Designing a helical binder for a sugar transporter subunit

A protein surface that mixes hydrocarbon with negative charge poses an awkward problem: a binder must cover the leucines and isoleucines without burying neighbouring carboxylates away from water or a polar partner. The target here, the PTS lactose/cellobiose transporter subunit IIA from Traorella, offered such a surface along its helices and an adjoining loop. All structures and binding effects described below came from computation, not measurement.

Target sequence: MEDIVMICCQIISKVGEAKSLFVEAMRKARKKEYNNVNELMKKGEQRMLEGQRIHAQMLQKSASKDDNLEINLLLIHSEDQMSSVETISVIAEEYIALCKEIL

Starting binder, 89 residues: SEEDEELEEALESAISRNVGALALALLIYISARIIKKIVEKYADPDDEDAKKIIKILKSIINASAKIILLLFPKIRLLARLLRRVRRRQ

Structure prediction before any mutation:
């Protein structure tokens, strides 16, 4: 029980940090402050991948144990946060590329 | 049970949000492609403002296409989880 809650909290924390880094990178790009943009994006991608890896490991363990994955509200929330950060990552990449091209 | 009903409602809400996001992304994708085609057909090729608009539309199209692709497996996962919760009842 505690293992699933801890795993979900770790996912939410990692992807939340990633989201903040992606937003900051977009703000820097809009202001033409490119010195740190690549580092912010790289760090954000690393945090997102850490959350994705934890999520994938959770799904693999549930499939291999004969037990069904414990479905709870925190799991559903972690799925929402995963989708949110993945969407923001796509937007950030395109936004920054566009800023470099037209600003 | 009460817990299973609460989980079912939460999964239904999550699916609805992701389907809504998919519908919006499709609308944006299709609209941006139509507008880009119109600007390309009718604007002066030397117009610098038209060139910028086309670049913006290309970026919107690319981002919306990627978001559409990422949402399909998410909706499938949520639908699978909902079926599992419903089978418990």
């Amino acid at each position: 029980m505690e293992d699933i809650v801890m795993i979900c909290c770790q996912i939410i924390s990692k992807v939340g940090e990633a989201k903040s880094l992606f937003v900051e990178a977009m703000r820097k790009a809009r202001k033409k402050e490119y010195n740190n943009v690549n580092e912010l994006m790289k760090k954000g991608e690393q945090r997102m991948l850490e959350g994705q890896r934890i999520h994938a490991q959770m799904l693999q363990k549930s499939a291999s144990k004969d037990d069904n994955l414990e479905i709870n509200l925190l799991l559903i929330h972690s799925e929402d946060q995963m989708s949110s950060v993945e969407t923001i990552s796509v937007i950030a990449e395109e936004y920054i590329a566009l800023c470099k091209e037209i600003l | 049970s009460e817990e299973d009903e609460e989980l079912e409602e939460a999964l239904e809400s999550a699916i609805s949000r992701n389907v809504g996001a998919l519908a919006l992304a499709l609308l944006i994708y299709i609209s941006a492609r139509i507008i880009k085609k119109i600007v390309e057909k009718y604007a002066d090729p030397d117009d610098e403002d038209a060139k910028k608009i086309i670049k913006i539309l290309k970026s919107i199209i690319n981002a919306s296409a990627k978001i559409i692709l990422l949402l399909f497996p998410k909706i499938r996962l949520l639908a699978r989880l909902l079926r599992r919760v419903r089978r418990r009842q």

At the start, the binder's first helix lay against target Leu73, Ile76 and Asp80. Its second helix ran from target Ile102 and Leu98, past Glu94 and Glu86, to Ile71 in the loop. Each step made one or more substitutions in the binder and was compared with the running best.

Step 1 changed alanine 14 to arginine, in the first helix, and was predicted to be beneficial. Alanine had only grazed target Ile76 and Asp80, whereas arginine packed against Ile76, presumably using the hydrocarbon part of its side chain. The design carrying Arg14 became the running best.

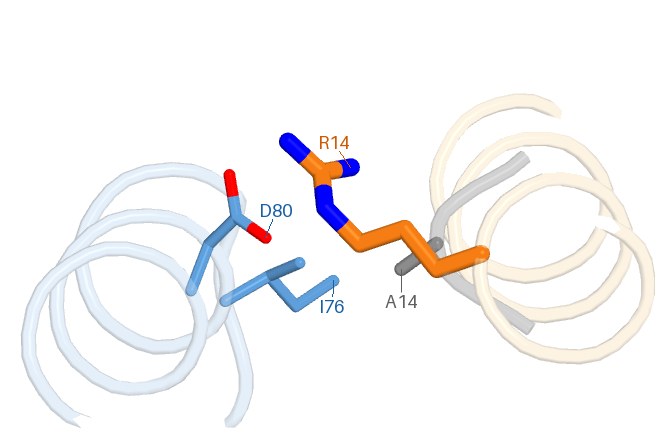
Alanine 14 to arginine near target Ile76 and Asp80, with the old side chain gray, the new one orange and target residues blue. Dashes in these pictures mark polar contacts in a single prediction; the description keeps to bonds found in a majority of the models.

Step 2 combined isoleucine 67 to alanine with arginine 84 to asparagine, both in the second helix. The pair was predicted to be strongly deleterious, and no reliable complex emerged. Ile67 had rested on target Thr87 and Ile91, while Arg84 had formed a salt bridge with target Asp67 and lain against Ile71. Shortening either side chain could have been responsible.

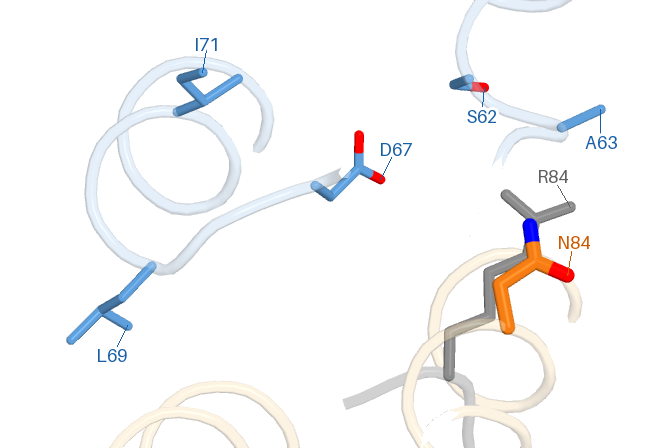
Arginine 84 to asparagine, with target Ser62, Asp67, Leu69 and Ile71.

In step 3, arginine 88 to threonine was predicted to be neutral. Near the binder's end, the arginine had merely brushed target Ile71, and threonine made no lasting contact, so there was apparently little to lose. Arg88 stayed.

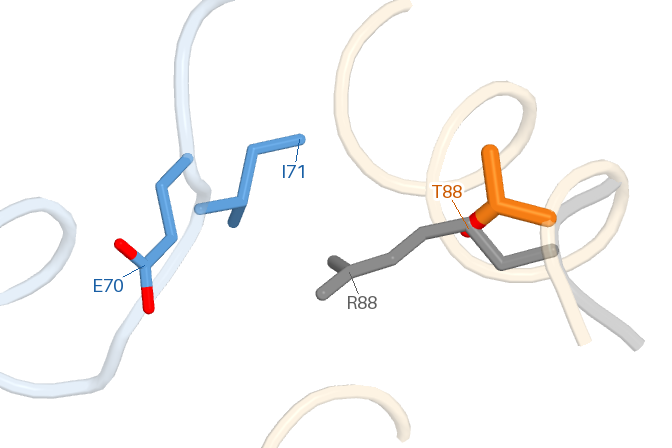
Arginine 88 to threonine beside target Glu70 and Ile71.

Step 4 brought together alanine 10 to histidine, serine 59 to arginine, leucine 70 to glutamine and lysine 74 to arginine, with a deleterious predicted effect. Yet the contacts looked richer. His10 met target Leu73, Arg59 paired with target Glu94 and Glu101, Gln70 hydrogen-bonded to the backbone of target Glu86, and Arg74 paired with target Glu79 and Asp80. These gains did not explain the result, though polar groups generally pay a price for leaving water.

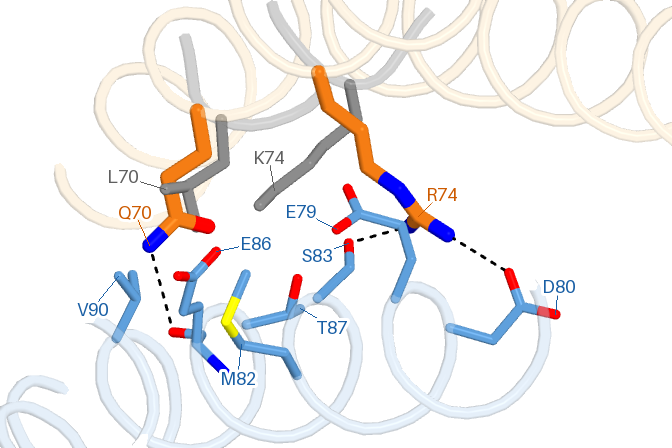
Lysine 74 to arginine and leucine 70 to glutamine, with target Glu79, Asp80, Ser83 and Glu86.

For step 5, arginine 14 to serine, the prediction was neutral. Serine gave up the packing on target Ile76 but hydrogen-bonded to Asp80, and binder Lys74 gained a salt bridge with target Glu79. A positive charge at position 14 therefore seemed dispensable, although the running best kept Arg14.

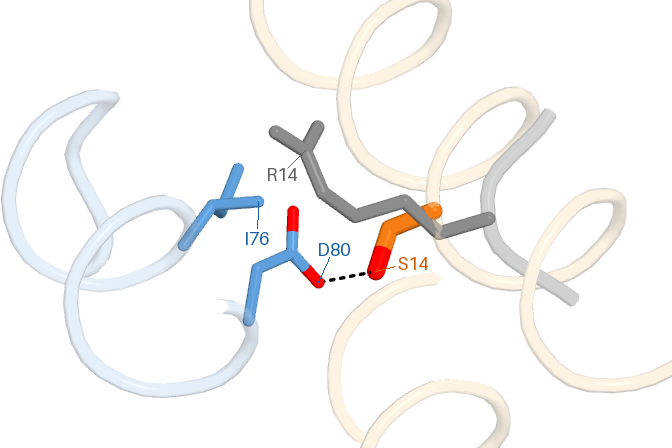
Arginine 14 to serine near target Ile76 and Asp80.

Step 6, leucine 7 to tyrosine with leucine 11 to tyrosine, was predicted to be strongly deleterious. Tyr7 hydrogen-bonded to target Asn72 but left Leu73, and Tyr11 lost the leucine's hold on target Ile76. Binder Leu81, Arg84 and Val85 also came away from target Ile71, suggesting that one or both rings disturbed the fit around the loop.

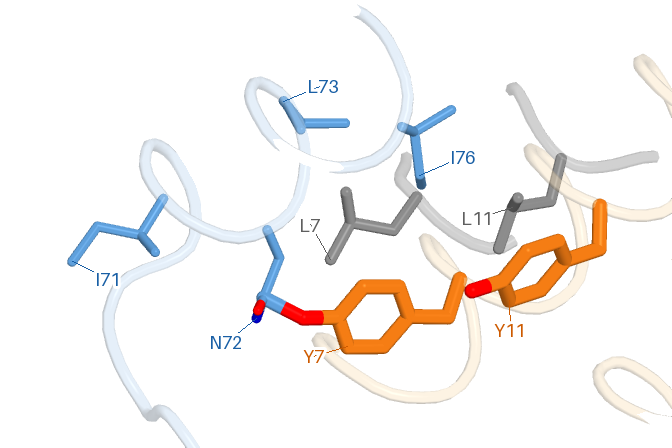
Leucine 7 to tyrosine and leucine 11 to tyrosine, with target Ile71, Asn72, Leu73 and Ile76.

A strongly deleterious effect was predicted for step 7, asparagine 62 to arginine with valine 85 to glycine. Arg62 added a salt bridge to target Glu94, which the asparagine had simply touched. Glycine, however, scarcely reached target Ile71, and binder Leu81 and Arg84 lost it too. Removing a hydrophobic side chain in favor of a poor helix former was a plausible cause, but was not tested alone.

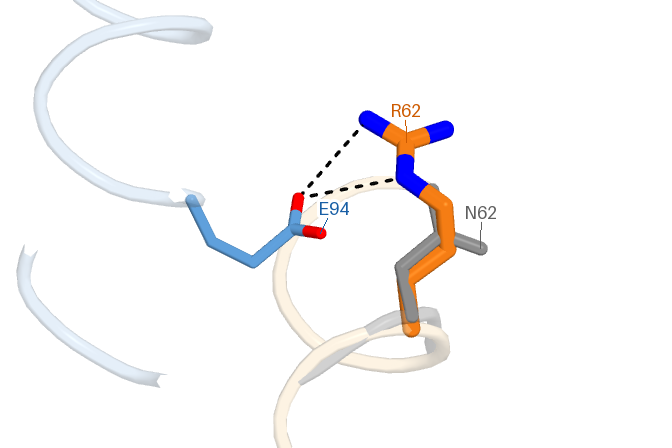
Asparagine 62 to arginine beside target Glu94.

Step 8 paired lysine 66 to phenylalanine with arginine 88 to asparagine and was predicted to be deleterious. Phenylalanine preserved the packing on target Val90 but could not replace lysine's salt bridge with Glu94. Asn88 made no persistent contact. Since position 88 had tolerated threonine, the lost charge pair was the likelier explanation.

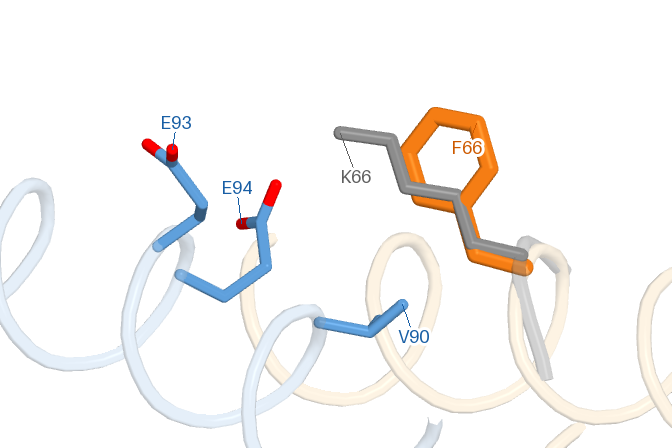
Lysine 66 to phenylalanine, with target Val90, Glu93 and Glu94.

Step 9 changed leucine 7 to arginine, isoleucine 56 to methionine, asparagine 62 to threonine and arginine 88 to tyrosine. The set was predicted to be strongly deleterious and yielded no dependable binding geometry. Leu7 had contacted target Asn72 and Leu73, Ile56 target Leu98 and Ile102, and Asn62 target Glu94. With so much altered, no single cause could be assigned.

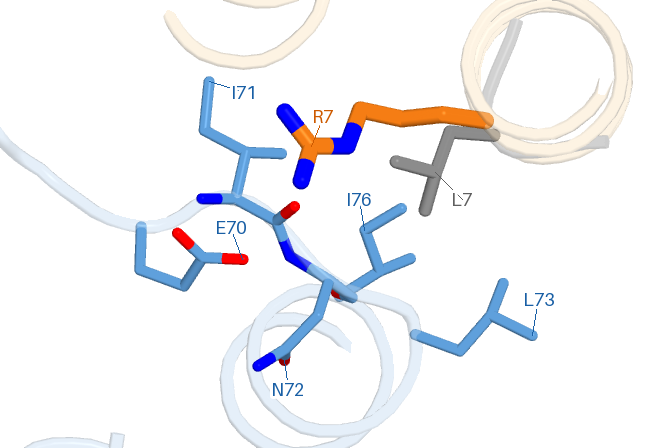
Leucine 7 to arginine, laid onto the earlier design's pose, with target Ile71, Asn72, Leu73 and Ile76.

In step 10, leucine 7 to histidine and isoleucine 56 to valine were together predicted to be strongly deleterious. Histidine still lay against target Asn72 and Leu73 and also reached Ile71, but it put a polar ring among largely hydrophobic neighbours. Valine, one carbon shorter than isoleucine, kept target Leu98 and lost Ile102. Either change could have mattered.

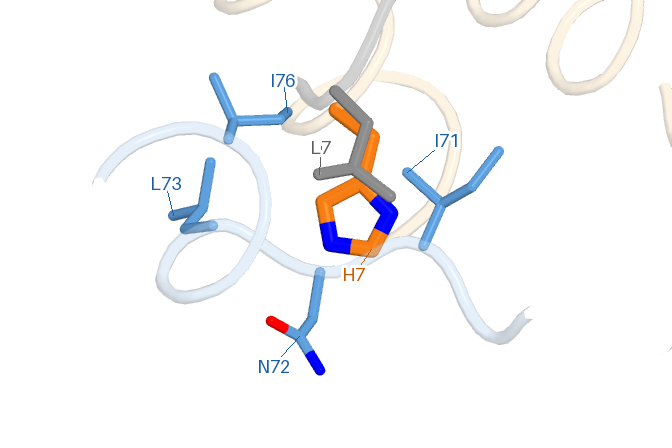
Leucine 7 to histidine among target Ile71, Asn72, Leu73 and Ile76.

Step 11 joined isoleucine 56 to methionine with isoleucine 67 to phenylalanine. Again the prediction was strongly deleterious, with no trustworthy arrangement of the two proteins. Both replacements were hydrophobic, so shape may have counted at one or both of the patches the isoleucines had covered, target Leu98 and Ile102 or Thr87 and Ile91.

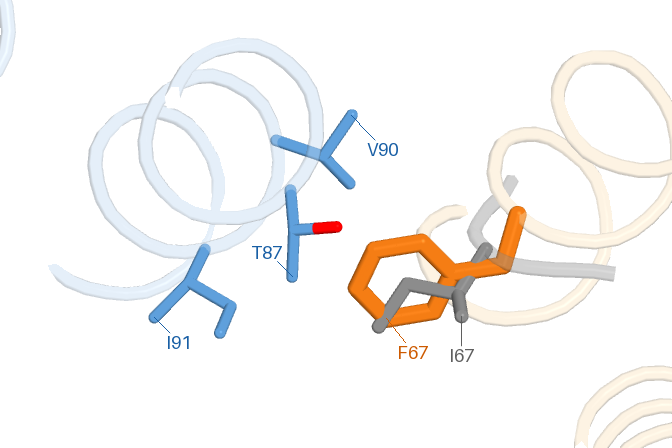
Isoleucine 67 to phenylalanine, with target Thr87, Val90 and Ile91.

Leucine 7 to asparagine and leucine 77 to phenylalanine, in step 12, were predicted to be deleterious. Asn7 hydrogen-bonded to the backbone of target Ile71 but gave up Asn72 and Leu73. Phe77 retained target Glu79 and added target Leu59. The new contacts may not have repaid the hydrophobic packing lost at position 7.

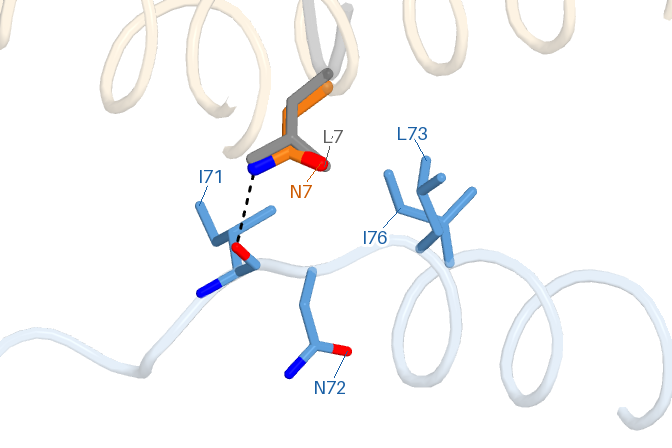
Leucine 7 to asparagine near target Ile71, Asn72, Leu73 and Ile76.

Step 13 made lysine 55 to alanine and lysine 74 to arginine, a pair predicted to be beneficial. Ala55 stayed against target Glu101, while binder Lys52 took over the contact with Ile102. Where Lys74 had only packed on target Ser83, arginine's broad guanidinium group also hydrogen-bonded to it and formed salt bridges with Glu79 and Asp80. Similar contacts had appeared in step 4, so they did not guarantee a gain. Both substitutions entered the running best.

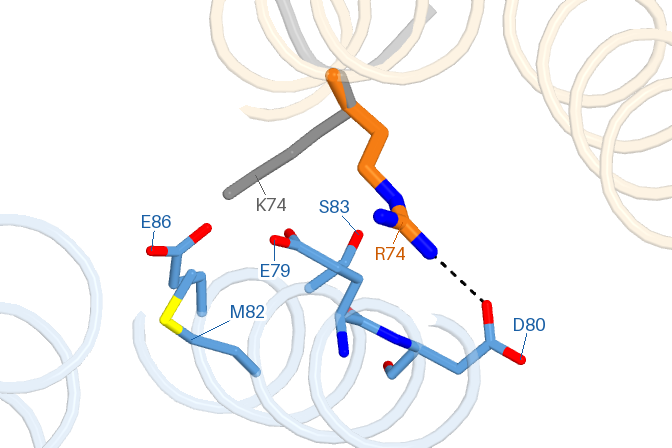
Lysine 74 to arginine, with target Glu79, Asp80, Ser83 and Glu86.

In step 14, leucine 71 to lysine had a neutral predicted effect. This binder leucine had no stable target contact, and lysine only skimmed target Ser83, as expected of a peripheral position. The leucine was retained.

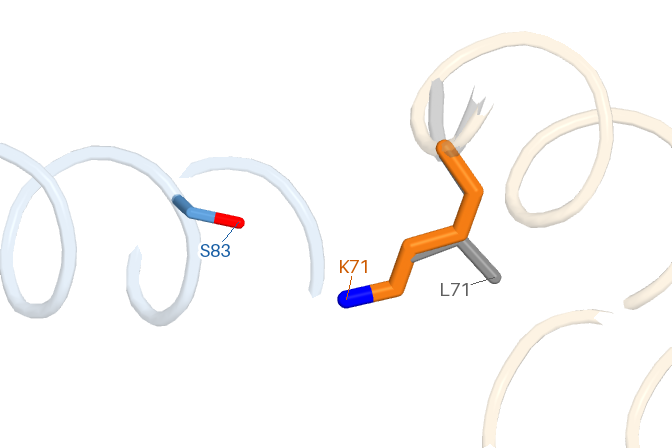
Binder leucine 71 to lysine near target Ser83.

Step 15, leucine 70 to glutamate, was predicted to be strongly deleterious. Leucine had packed against target Glu86, and glutamate in its place brought two negative charges close together. Repulsion was the probable cause, perhaps compounded by lost hydrophobic cover, which would also fit the glutamine of step 4.

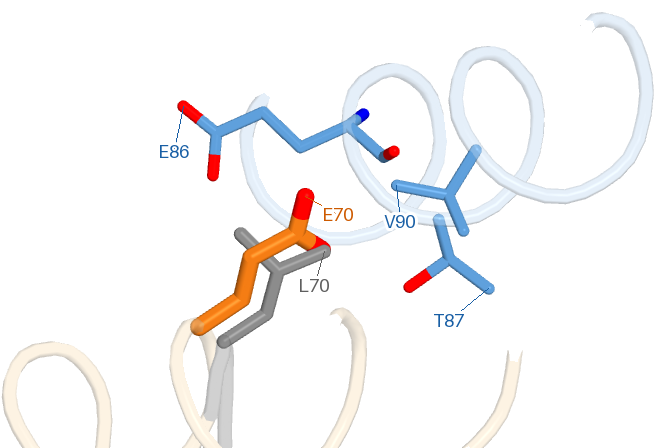
Leucine 70 to glutamate, with target Glu86, Thr87 and Val90.

Step 16 combined leucine 7 to valine, alanine 21 to leucine, serine 59 to alanine and proline 73 to asparagine, and was predicted to be beneficial. Val7 kept target Asn72 and Leu73 and added Ile71. Ala59 remained against target Leu98, now without a hydroxyl, and binder Arg17 gained a salt bridge with target Asp80. Binder positions 21 and 73 made no steady target contact before or after, though removing a proline may have regularized the second helix. No substitution could be credited alone, and all four were carried forward.

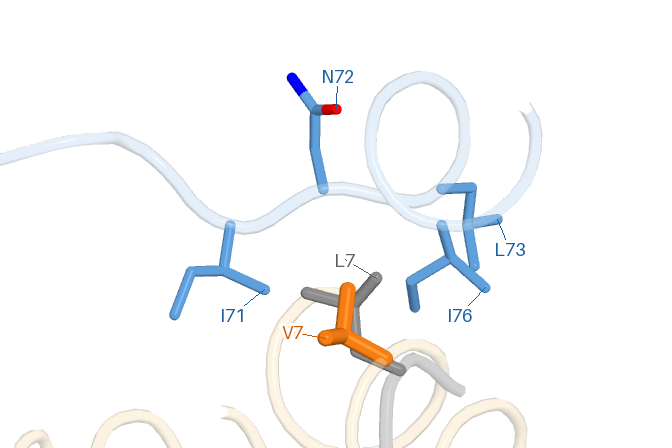
Leucine 7 to valine among target Ile71, Asn72, Leu73 and Ile76.

The prediction for step 17, valine 7 to alanine with arginine 74 to glutamine, was neutral. Alanine barely reached target Ile71 and Ile76, so the contacts did not explain why valine was so little missed. Arg74 by then only packed on target Ser83, which glutamine also did, suggesting that its charge was not essential. Neither substitution was kept.

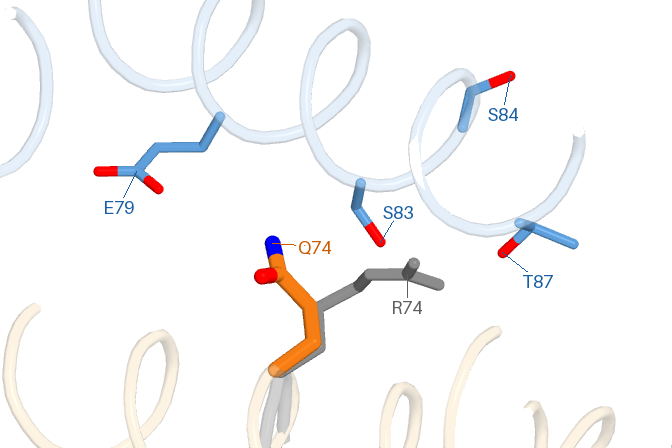
Arginine 74 to glutamine, with target Glu79, Ser83, Ser84 and Thr87.

Step 18 changed glutamate 6 to glutamine and was likewise predicted to be neutral. Both side chains made only glancing contact with target Leu73, so the charge apparently mattered little there. Glu6 remained.

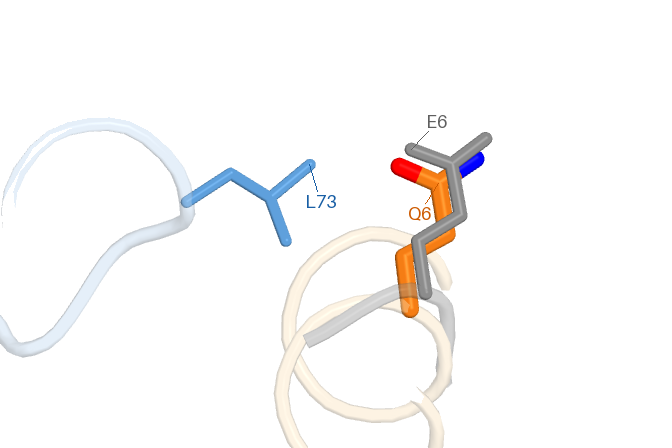
Glutamate 6 to glutamine beside target Leu73.

Step 19 comprised valine 7 to isoleucine, leucine 71 to lysine, leucine 77 to tyrosine and arginine 84 to lysine, with a neutral predicted outcome. Ile7 matched valine's contacts. Lys71 and Tyr77 gained hydrogen bonds to target Thr87 and Glu79, respectively, while Lys84 kept target Ile71 but lost arginine's hydrogen bond to target Ser62. These changes may have been minor or may have cancelled, and none was adopted.

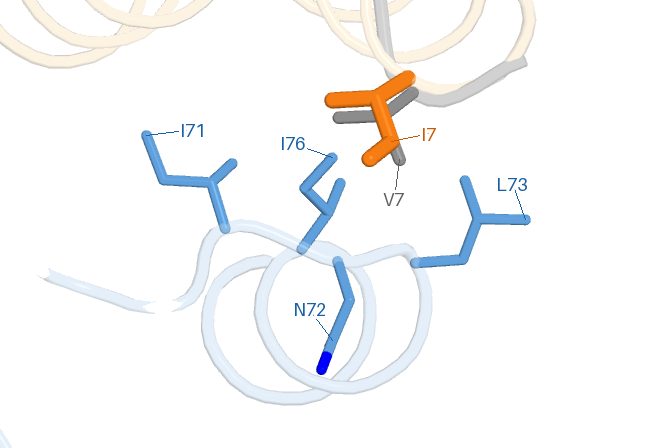
Valine 7 to isoleucine among target Ile71, Asn72, Leu73 and Ile76.

The best design overall was thus that of step 16, carrying Val7, Arg14, Leu21, Ala55, Ala59, Asn73 and Arg74. It was predicted to be a large improvement on the start, with a confidently modelled interface.

Final binder: SEEDEEVEEALESRISRNVGLLALALLIYISARIIKKIVEKYADPDDEDAKKIIAILKAIINASAKIILLLFNRIRLLARLLRRVRRRQ

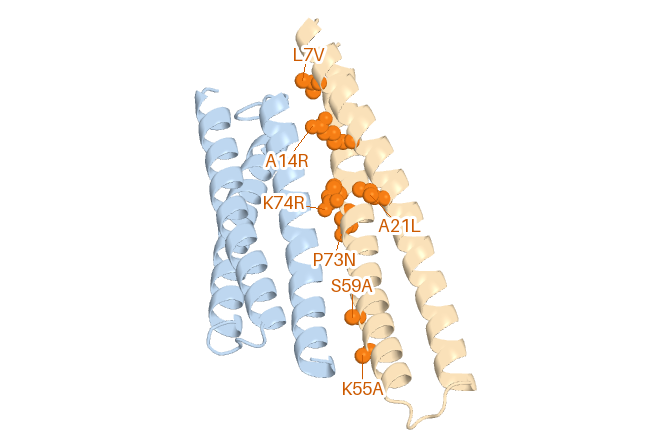
The final complex, with the target pale blue, the binder pale orange and side chains that differ from the start as orange spheres.

Taken together, the predictions favored aliphatic side chains over the target's hydrophobic patches. Binder position 7, facing target Ile71 and Leu73, accepted valine, isoleucine or even alanine, whereas every design with an aromatic or polar residue there lost ground. The favored designs also kept Leu11 on target Ile76, Ile56 on Leu98 and Ile102, Ile67 on Thr87 and Ile91, and Leu81 and Val85 on Ile71, although none of these binder residues was changed alone.

Around the acidic residues, the predictions favored Lys66 opposite target Glu94, Leu70 against target Glu86, and arginine or serine at position 14 near target Asp80, with which binder Arg17 also paired. Arginine or glutamine served at position 74, alanine suited positions 55 and 59, and binder positions 6, 71 and 88 tolerated change. The clearest thing to avoid was a negative charge facing target Glu86. Reshaping the hydrophobic contacts at positions 11, 56, 67 and 85 also appeared risky, and added hydrogen bonds or salt bridges did not reliably improve predicted binding.